# Designing a minibinder against a Terrisporobacter ferredoxin-type protein

The target was a 4Fe-4S ferredoxin-type domain-containing protein from Terrisporobacter sp., possibly just one domain of it.

Target sequence: MINNKELTYEDELKIEKIRKDLSGNFCRRCEYCLPCPKSINIPQNFLLEGYYTRYNLKEWALERYESLGDAKASKCIECGICEEKCPYNLPIRSMLKNVCEKLENR

Starting minibinder: GSSSDDEEEIKELVKLLKDKGLSKKEARELAKVLKKAGYSFAEAAPLIKITPADDLRSILRYLKKKL

The predicted pose of the binder on its target:
């Protein structure tokens, strides 16, 4: 079930064009990757990693990451379902590994 | 240094923050703290748009202690 958004065929074509025009691995928090089979809150993990690495909110981001509990990136089983759903074709599995490296293996 | 561009950025940030649900006081405080911490508008605006209001309030408290 699509969370709080519905996509038409025309919307999907527009999203695909935008995805190809973008060069960065920037999550838009659209939530199309959800639900994850392991209940990982994928957009939140990326947001917390950005807080940690980009916005100098390291202590705050780490506390928020720990509060994710079972929704942490470290629960990923690399199933790939999220990447099939992402309209921006983000390398979500690799990005989740980076979250773990930055926020758990530091 | 402050400039009229910084004041315009703060005004725009306040609009974004109020739209997220922060009070006028909270929004102005966070906008000023973000600028003091060195955030450009291009960095702060996307952050605000995708950040839940509760996280924004928490970030405000954190930055006020840090700065």
């Amino acid at each position: 079930m699509i969370n709080n958004k519905e996509l038409t065929y025309e919307d999907e074509l527009k999203i695909e064009k935008i995805r190809k025009d973008l060069s960065g691995n920037f999550c838009r928090r659209c939530e199309y990757c959800l639900p994850c089979p392991k209940s990982i809150n994928i957009p939140q993990n990326f947001l917390l990693e950005g807080y940690y690495t980009r916005y100098n909110l390291k202590e705050w981001a780490l506390e928020r990451y720990e509060s994710l509990g079972d929704a942490k990136a470290s629960k990923c089983i690399e199933c790939g379902i999220c990447e099939e759903k992402c309209p921006y074709n983000l390398p979500i599995r690799s990005m989740l590994k980076n979250v773990c490296e930055k926020l758990e293996n530091r | 240094g402050s400039s009229s561009d910084d004041e315009e950025e703060i005004k725009e940030l306040v609009k974004l923050l109020k739209d997220k649900g922060l009070s006028k006081k909270e929004a102005r405080e966070l906008a000023k703290v973000l600028k003091k911490a060195g955030y450009s508008f291009a960095e702060a605006a996307p952050l605000i748009k995708i950040t839940p209001a509760d996280d924004l309030r928490s970030i405000l408290r954190y930055l006020k202690k840090k700065l």

All structures here were computed rather than measured, so every effect on binding is a prediction.

## Candidate 1

Tyr62His raised predicted affinity and became the incumbent. In binder helix 4, the smaller ring still packed against target Glu59 and Trp60 but let go of Leu57. Binder Tyr39 gained a hydrogen bond to the target's Asn56 backbone, and binder Pro46 settled against target Tyr55, suggesting that histidine allowed neighboring parts to seat better.

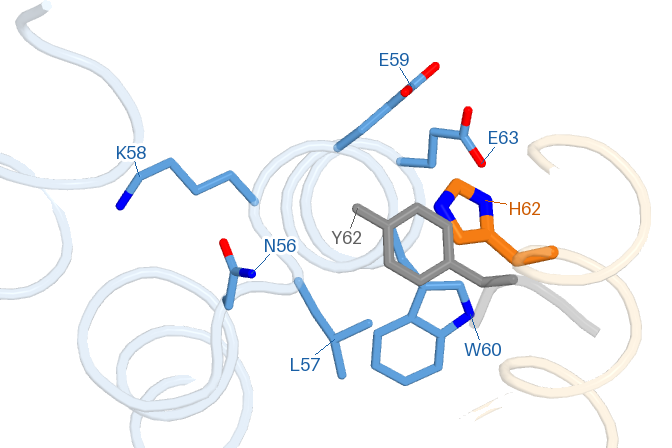
Tyr62His near target Leu57, Glu59 and Trp60, with the old side chain gray, the new one orange and target residues blue. Only one of the repeated predictions is pictured each time, with dashes for its possible hydrogen bonds; the text goes by what most predictions agree on, which may be fewer bonds.

## Candidate 2

Glu43Asp with Pro46Leu underperformed in silico. On binder helix 3, Leu46 added target Ile18 to proline's contact with Tyr55, while Asp43 only grazed them. Binder Tyr39 lost its bond to target Asn56, which may have outweighed the extra packing.

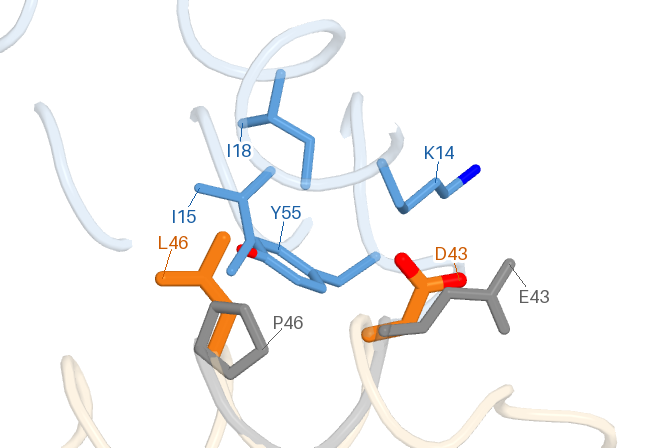
Pro46Leu and Glu43Asp near target Ile18 and Tyr55.

## Candidate 3

Phe41Tyr and His62Tyr together ranked worse. Binder position 41 had no stable target contact with either ring. Tyr62 recovered target Leu57, but the Tyr39 and Pro46 contacts the binder had gained with histidine disappeared, consistent with the first comparison.

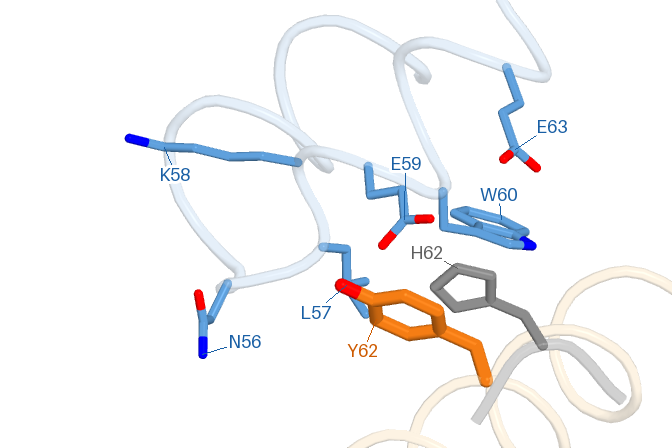
His62Tyr beside target Leu57, Glu59 and Trp60.

## Candidate 4

With Ser58Asn and Leu63Ala, predicted affinity fell sharply, and no reliable binding pose emerged. Binder Ser58 had hydrogen-bonded to and packed against target Trp60, whereas Leu63 only brushed target Leu57. Disturbing that bond or the binder's own packing could be responsible.

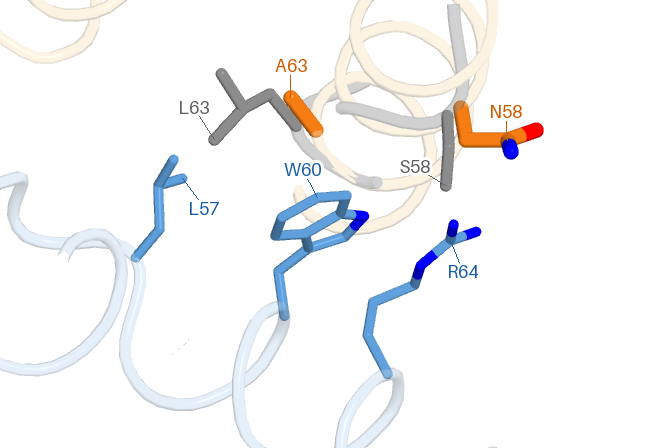
Ser58Asn and Leu63Ala overlaid on the earlier pose, near target Leu57, Trp60 and Arg64.

## Candidate 5

Glu12Leu was predicted to be deleterious. Neither side chain at this position in binder helix 1 held a steady contact with the target, so the contacts leave the decline unexplained.

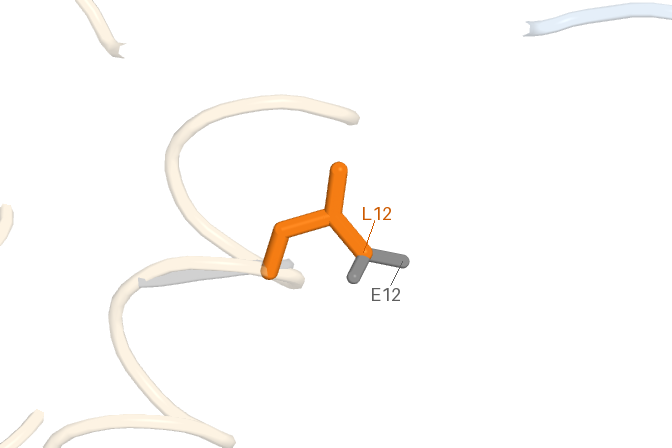
Glu12Leu, with no target residue close enough to draw.

## Candidate 6

Leu47Phe, Ser58Met, Leu63Asn and Lys66Arg ranked far worse, leaving no dependable pose. Binder Leu47 had nestled against target Tyr51, Tyr55 and Leu57, where phenylalanine may be too bulky. However, methionine also removed the hydroxyl that bonded to target Trp60, and the two peripheral mutations cannot be excluded.

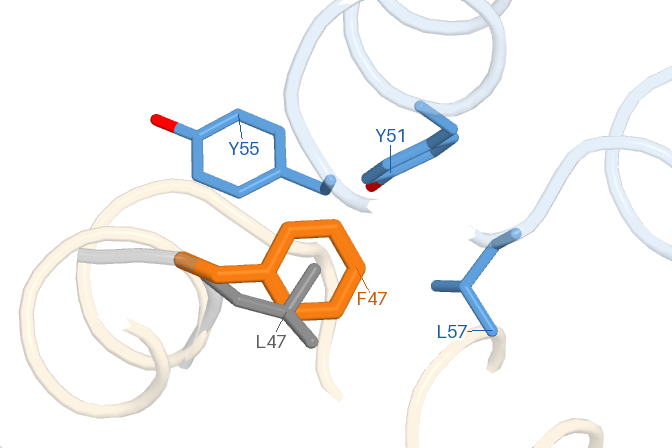
Leu47Phe overlaid on the earlier pose, among target Tyr51, Tyr55 and Leu57.

## Candidate 7

Predicted affinity decreased with Pro46Ile and Ser58Met. Binder Ile46 kept proline's contact with target Tyr55, and Met58 packed on target Trp60 and Arg64 without serine's hydrogen bond. Bonds to target Asn56 and Tyr51 also vanished, and fresh packing around binder Ile50 and Pro52 apparently did not compensate.

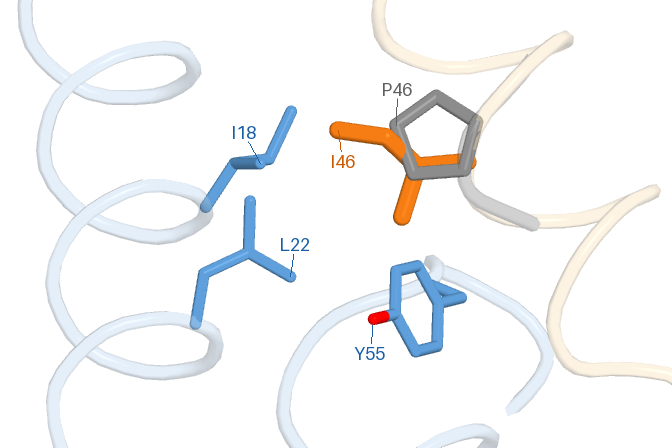
Pro46Ile near target Ile18, Leu22 and Tyr55.

## Candidate 8

Lys11Arg, Lys15Arg, Glu43Met and Lys49Tyr outperformed the incumbent by a wide margin in silico, and all four were carried forward. Binder Tyr49 packed against target Ile15, which lysine had not reached, plausibly because an aromatic ring suits that nonpolar surface. The arginines made no lasting contact, and Met43 only skimmed target Arg54 and Tyr55.

Binder Pro52 also gained packing on target Arg29 and Leu47, and binder Asp55 a hydrogen bond to target Tyr51. No single mutation could be credited.

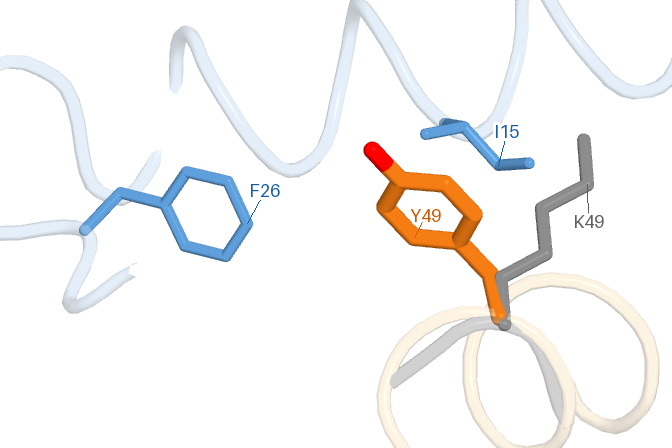
Lys49Tyr beside target Ile15 and Phe26.

## Candidate 9

Arg15Val was predicted to be neutral, so arginine stayed. Neither residue engaged the target steadily, and new packing of binder Ile50 on target Phe26 made no evident difference.

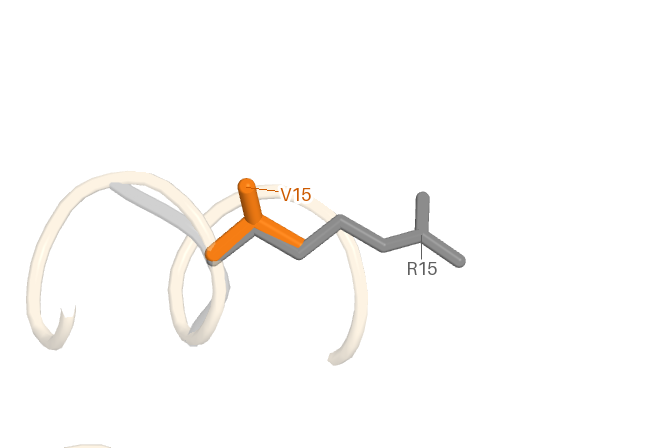
Arg15Val, with no target residue within drawing range.

## Candidate 10

Arg15Tyr ranked about level with the incumbent and was not kept. The ring found no stable partner either, and binder Ile50 again picked up target Phe26. In this pose, binder position 15 seemed tolerant of very different shapes.

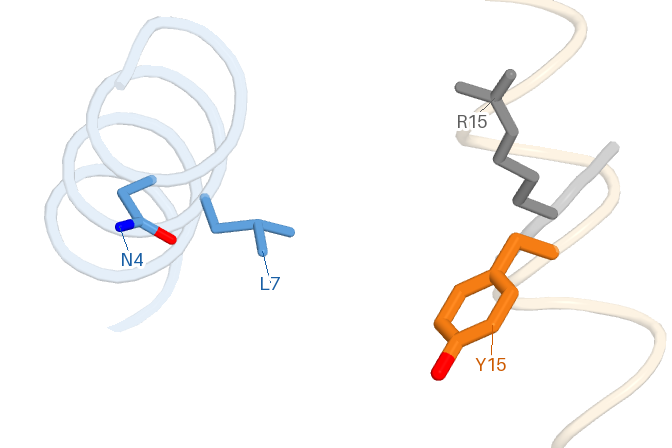
Arg15Tyr near target Asn4 and Leu7.

## Candidate 11

Leu16Val, Phe41Tyr, Asp55Ser and Ile59Arg cut predicted affinity steeply, and the complex could not be modeled with confidence. Binder Asp55 had bonded to target Tyr51 and formed a salt bridge with Arg64, which serine cannot do. Arginine put a charge where binder Ile59 had packed on target Leu57 and Trp60. These seem likelier causes than positions 16 and 41, which had only fringe contacts.

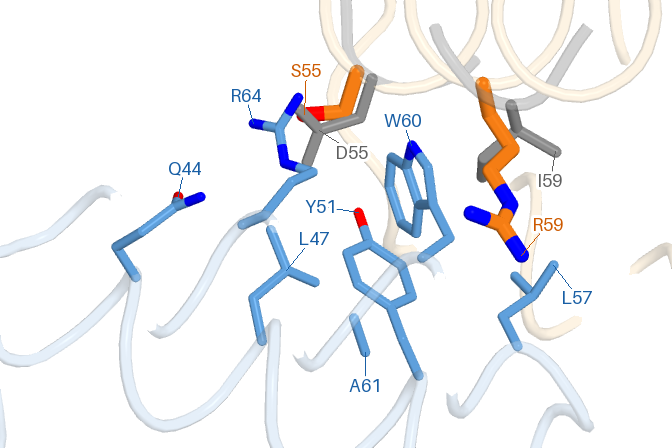
Asp55Ser and Ile59Arg overlaid on the earlier pose, near target Tyr51, Leu57, Trp60 and Arg64.

## Candidate 12

Tyr39Gln, Ala45Asn, Pro46His and Tyr49Phe underperformed badly in silico. Binder Gln39 kept the bond to the target's Tyr55 backbone but lost the one to Asn56. His46 bonded to target Tyr55 while giving up Ile18, Phe49 lost target Ile15, and Asn45 made no steady contact. The binder's Pro52 packing and its Asp55 bond to target Tyr51 also went, suggesting a broadly loosened fit.

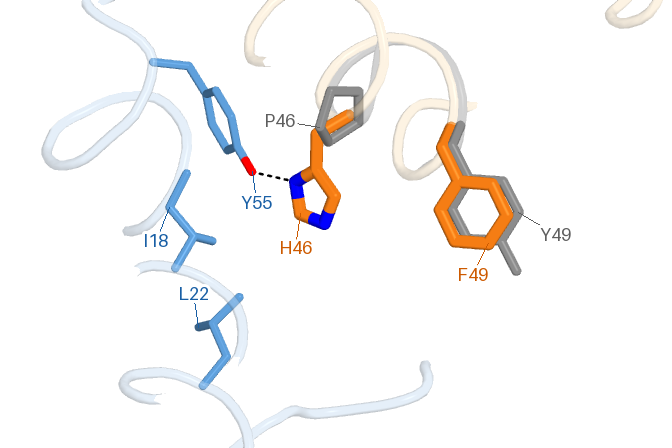
Pro46His and Tyr49Phe near target Ile18, Leu22 and Tyr55.

## Candidate 13

Ile59Gln alone ranked far worse. Glutamine still touched target Leu57 and Trp60 and added a hydrogen bond to Tyr51, but the pose shifted. Binder Pro46 and Ile50 left target Tyr55, and binder Leu47 left target Leu57. A polar amide probably suited this hydrophobic patch poorly, despite its new bond.

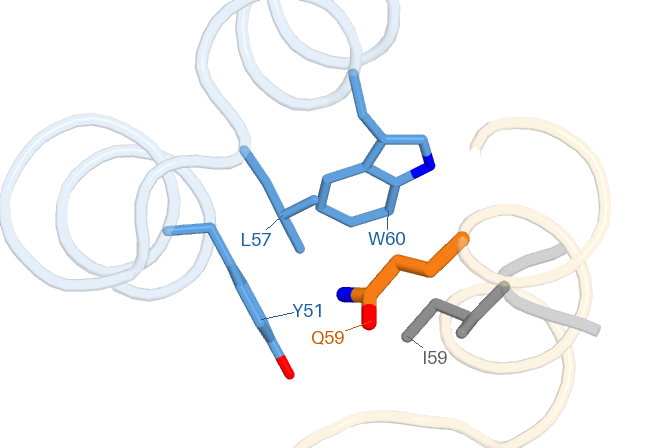
Ile59Gln among target Tyr51, Leu57 and Trp60.

## Candidate 14

Phe41Arg, Ser58Val, Ile59Val and His62Val were predicted to be strongly deleterious. Binder Val58 could not hydrogen-bond to target Trp60, and Val62 traded that ring for Leu57. Val59 kept isoleucine's partners, while Arg41 lost a glancing contact with target Lys14. A weaker hold around Trp60 is one plausible explanation.

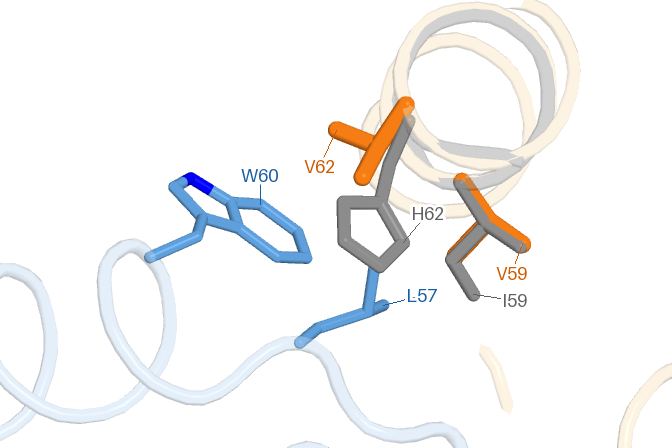
Ile59Val and His62Val beside target Leu57 and Trp60.

## Candidate 15

Predicted affinity fell with Glu12Pro and Arg15Glu. Neither binder position touched the target steadily before or after, yet the pose moved, and binder Tyr49 and Pro52 lost their packing. Proline may have distorted helix 1, although the charge reversal could also have mattered.

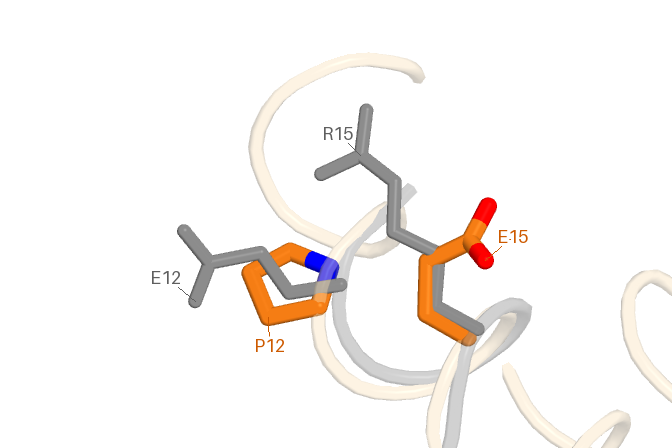
Glu12Pro and Arg15Glu, with no target residue near enough to show.

## Candidate 16

Glu12Ser with Thr51Ala increased predicted affinity, making this the incumbent. Binder Ser12 hydrogen-bonded to target Asp11 and Lys14, where glutamate had made no steady contact, and Ala51 preserved threonine's packing on target Tyr51. Binder Arg15 now reached target Glu6 and Thr8, and binder Leu16 packed on target Ile15. A small, uncharged polar residue may have let helix 1 approach the acidic Asp11, though alanine's share was not isolated.

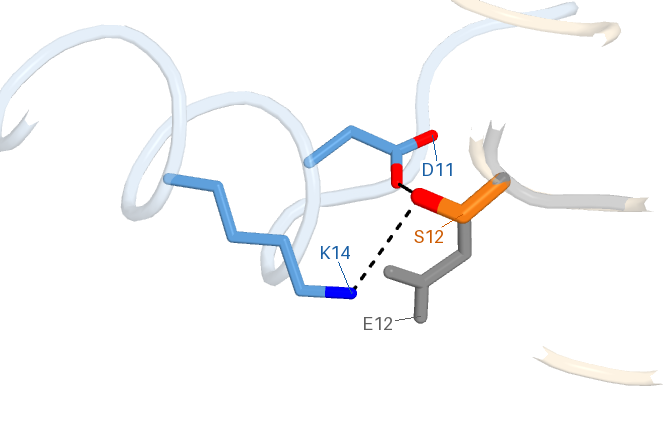
Glu12Ser beside target Asp11 and Lys14.

## Candidate 17

Phe41Trp left predicted affinity essentially unchanged and was not adopted. Both rings packed against target Lys14, so the larger one found no additional partner. Binder Ser12 lost its bond to target Asp11 at no apparent net cost.

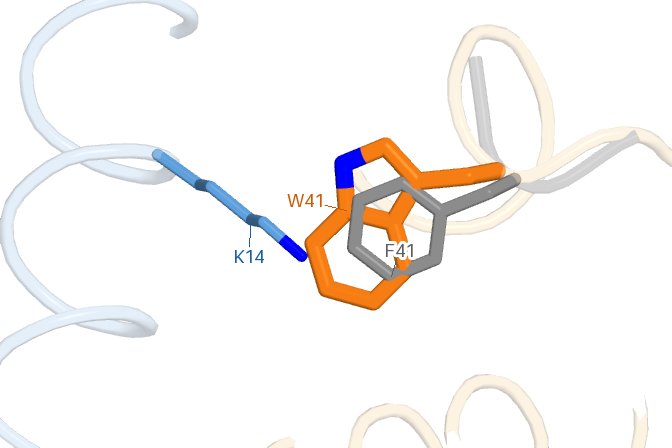
Phe41Trp against target Lys14.

## Candidate 18

Pro52His lowered predicted affinity substantially. In the loop before binder helix 4, proline had packed on target Arg29 and Leu47, but histidine kept only Arg29. Despite some new contacts elsewhere, the binder also lost its hold on target Asn56 and Leu57 through Tyr39 and Leu47. Proline's compact, rigid ring probably helped position the flanking helices.

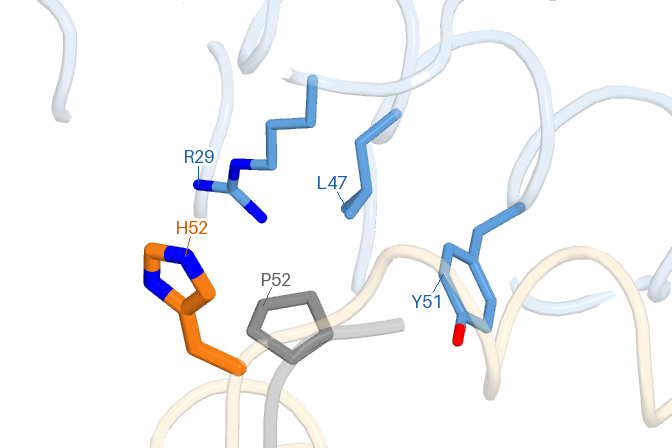
Pro52His near target Arg29, Leu47 and Tyr51.

## Candidate 19

Leu47Ala ranked far worse. Binder Leu47 had spanned target Tyr51, Tyr55 and Leu57, whereas alanine reached only Tyr55. A new backbone hydrogen bond to that residue apparently could not replace the lost hydrophobic packing, and binder Leu16 and Met43 lost contacts too.

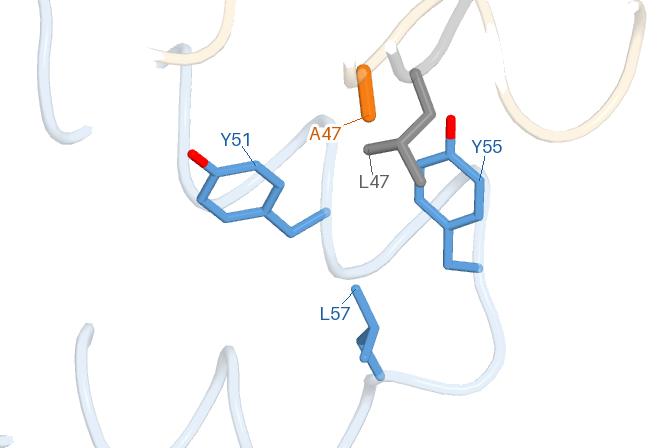
Leu47Ala among target Tyr51, Tyr55 and Leu57.

## What the predictions favor

The best design overall was candidate 16, which ranked far better than the start and had a confidently modeled interface. It carried Lys11Arg, Glu12Ser, Lys15Arg, Glu43Met, Lys49Tyr, Thr51Ala and Tyr62His.

Final sequence: GSSSDDEEEIRSLVRLLKDKGLSKKEARELAKVLKKAGYSFAMAAPLIYIAPADDLRSILRHLKKKL

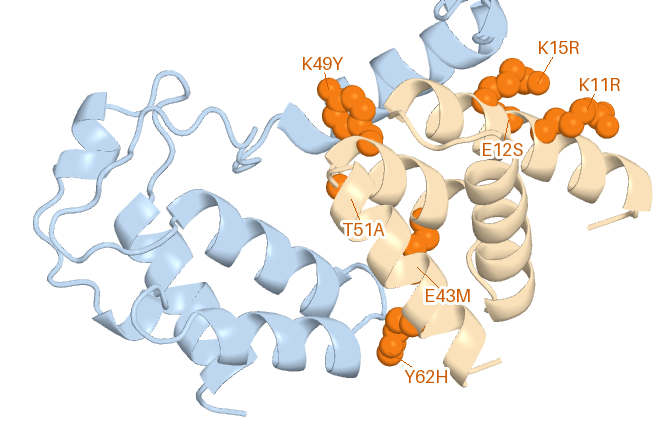
The final complex, with the target pale blue, the binder pale orange and side chains that differ from the start as orange spheres.

The predictions favor aliphatic side chains at binder positions 47 and 59, covering target Tyr51, Tyr55, Leu57 and Trp60, with proline at 52 against target Arg29 and Leu47. Single substitutions at each were very costly in silico. Around this core, they favor histidine over tyrosine at binder position 62, next to target Trp60. Less directly, they support binder Ser58 bonding to that tryptophan, Asp55 to target Tyr51, and Tyr39 to the target backbone at Tyr55 and Asn56.

The best model extended the interface with binder Tyr49 on target Ile15, Ile18, Leu22 and Phe26, and Pro46 on target Ile18 and Tyr55. Binder Ser12 bonded to target Asp11 and Lys14, and Arg15 formed a salt bridge with that aspartate. These residues arrived or were tested mostly in combination, so their individual value is less certain.

The predictions argue against shrinking binder Leu47, making position 59 polar or replacing Pro52 with histidine. They also discourage leucine at 12 and, more tentatively, proline there or larger residues at 46 and 58. A new hydrogen bond was a poor trade whenever it came at the expense of the core's packing.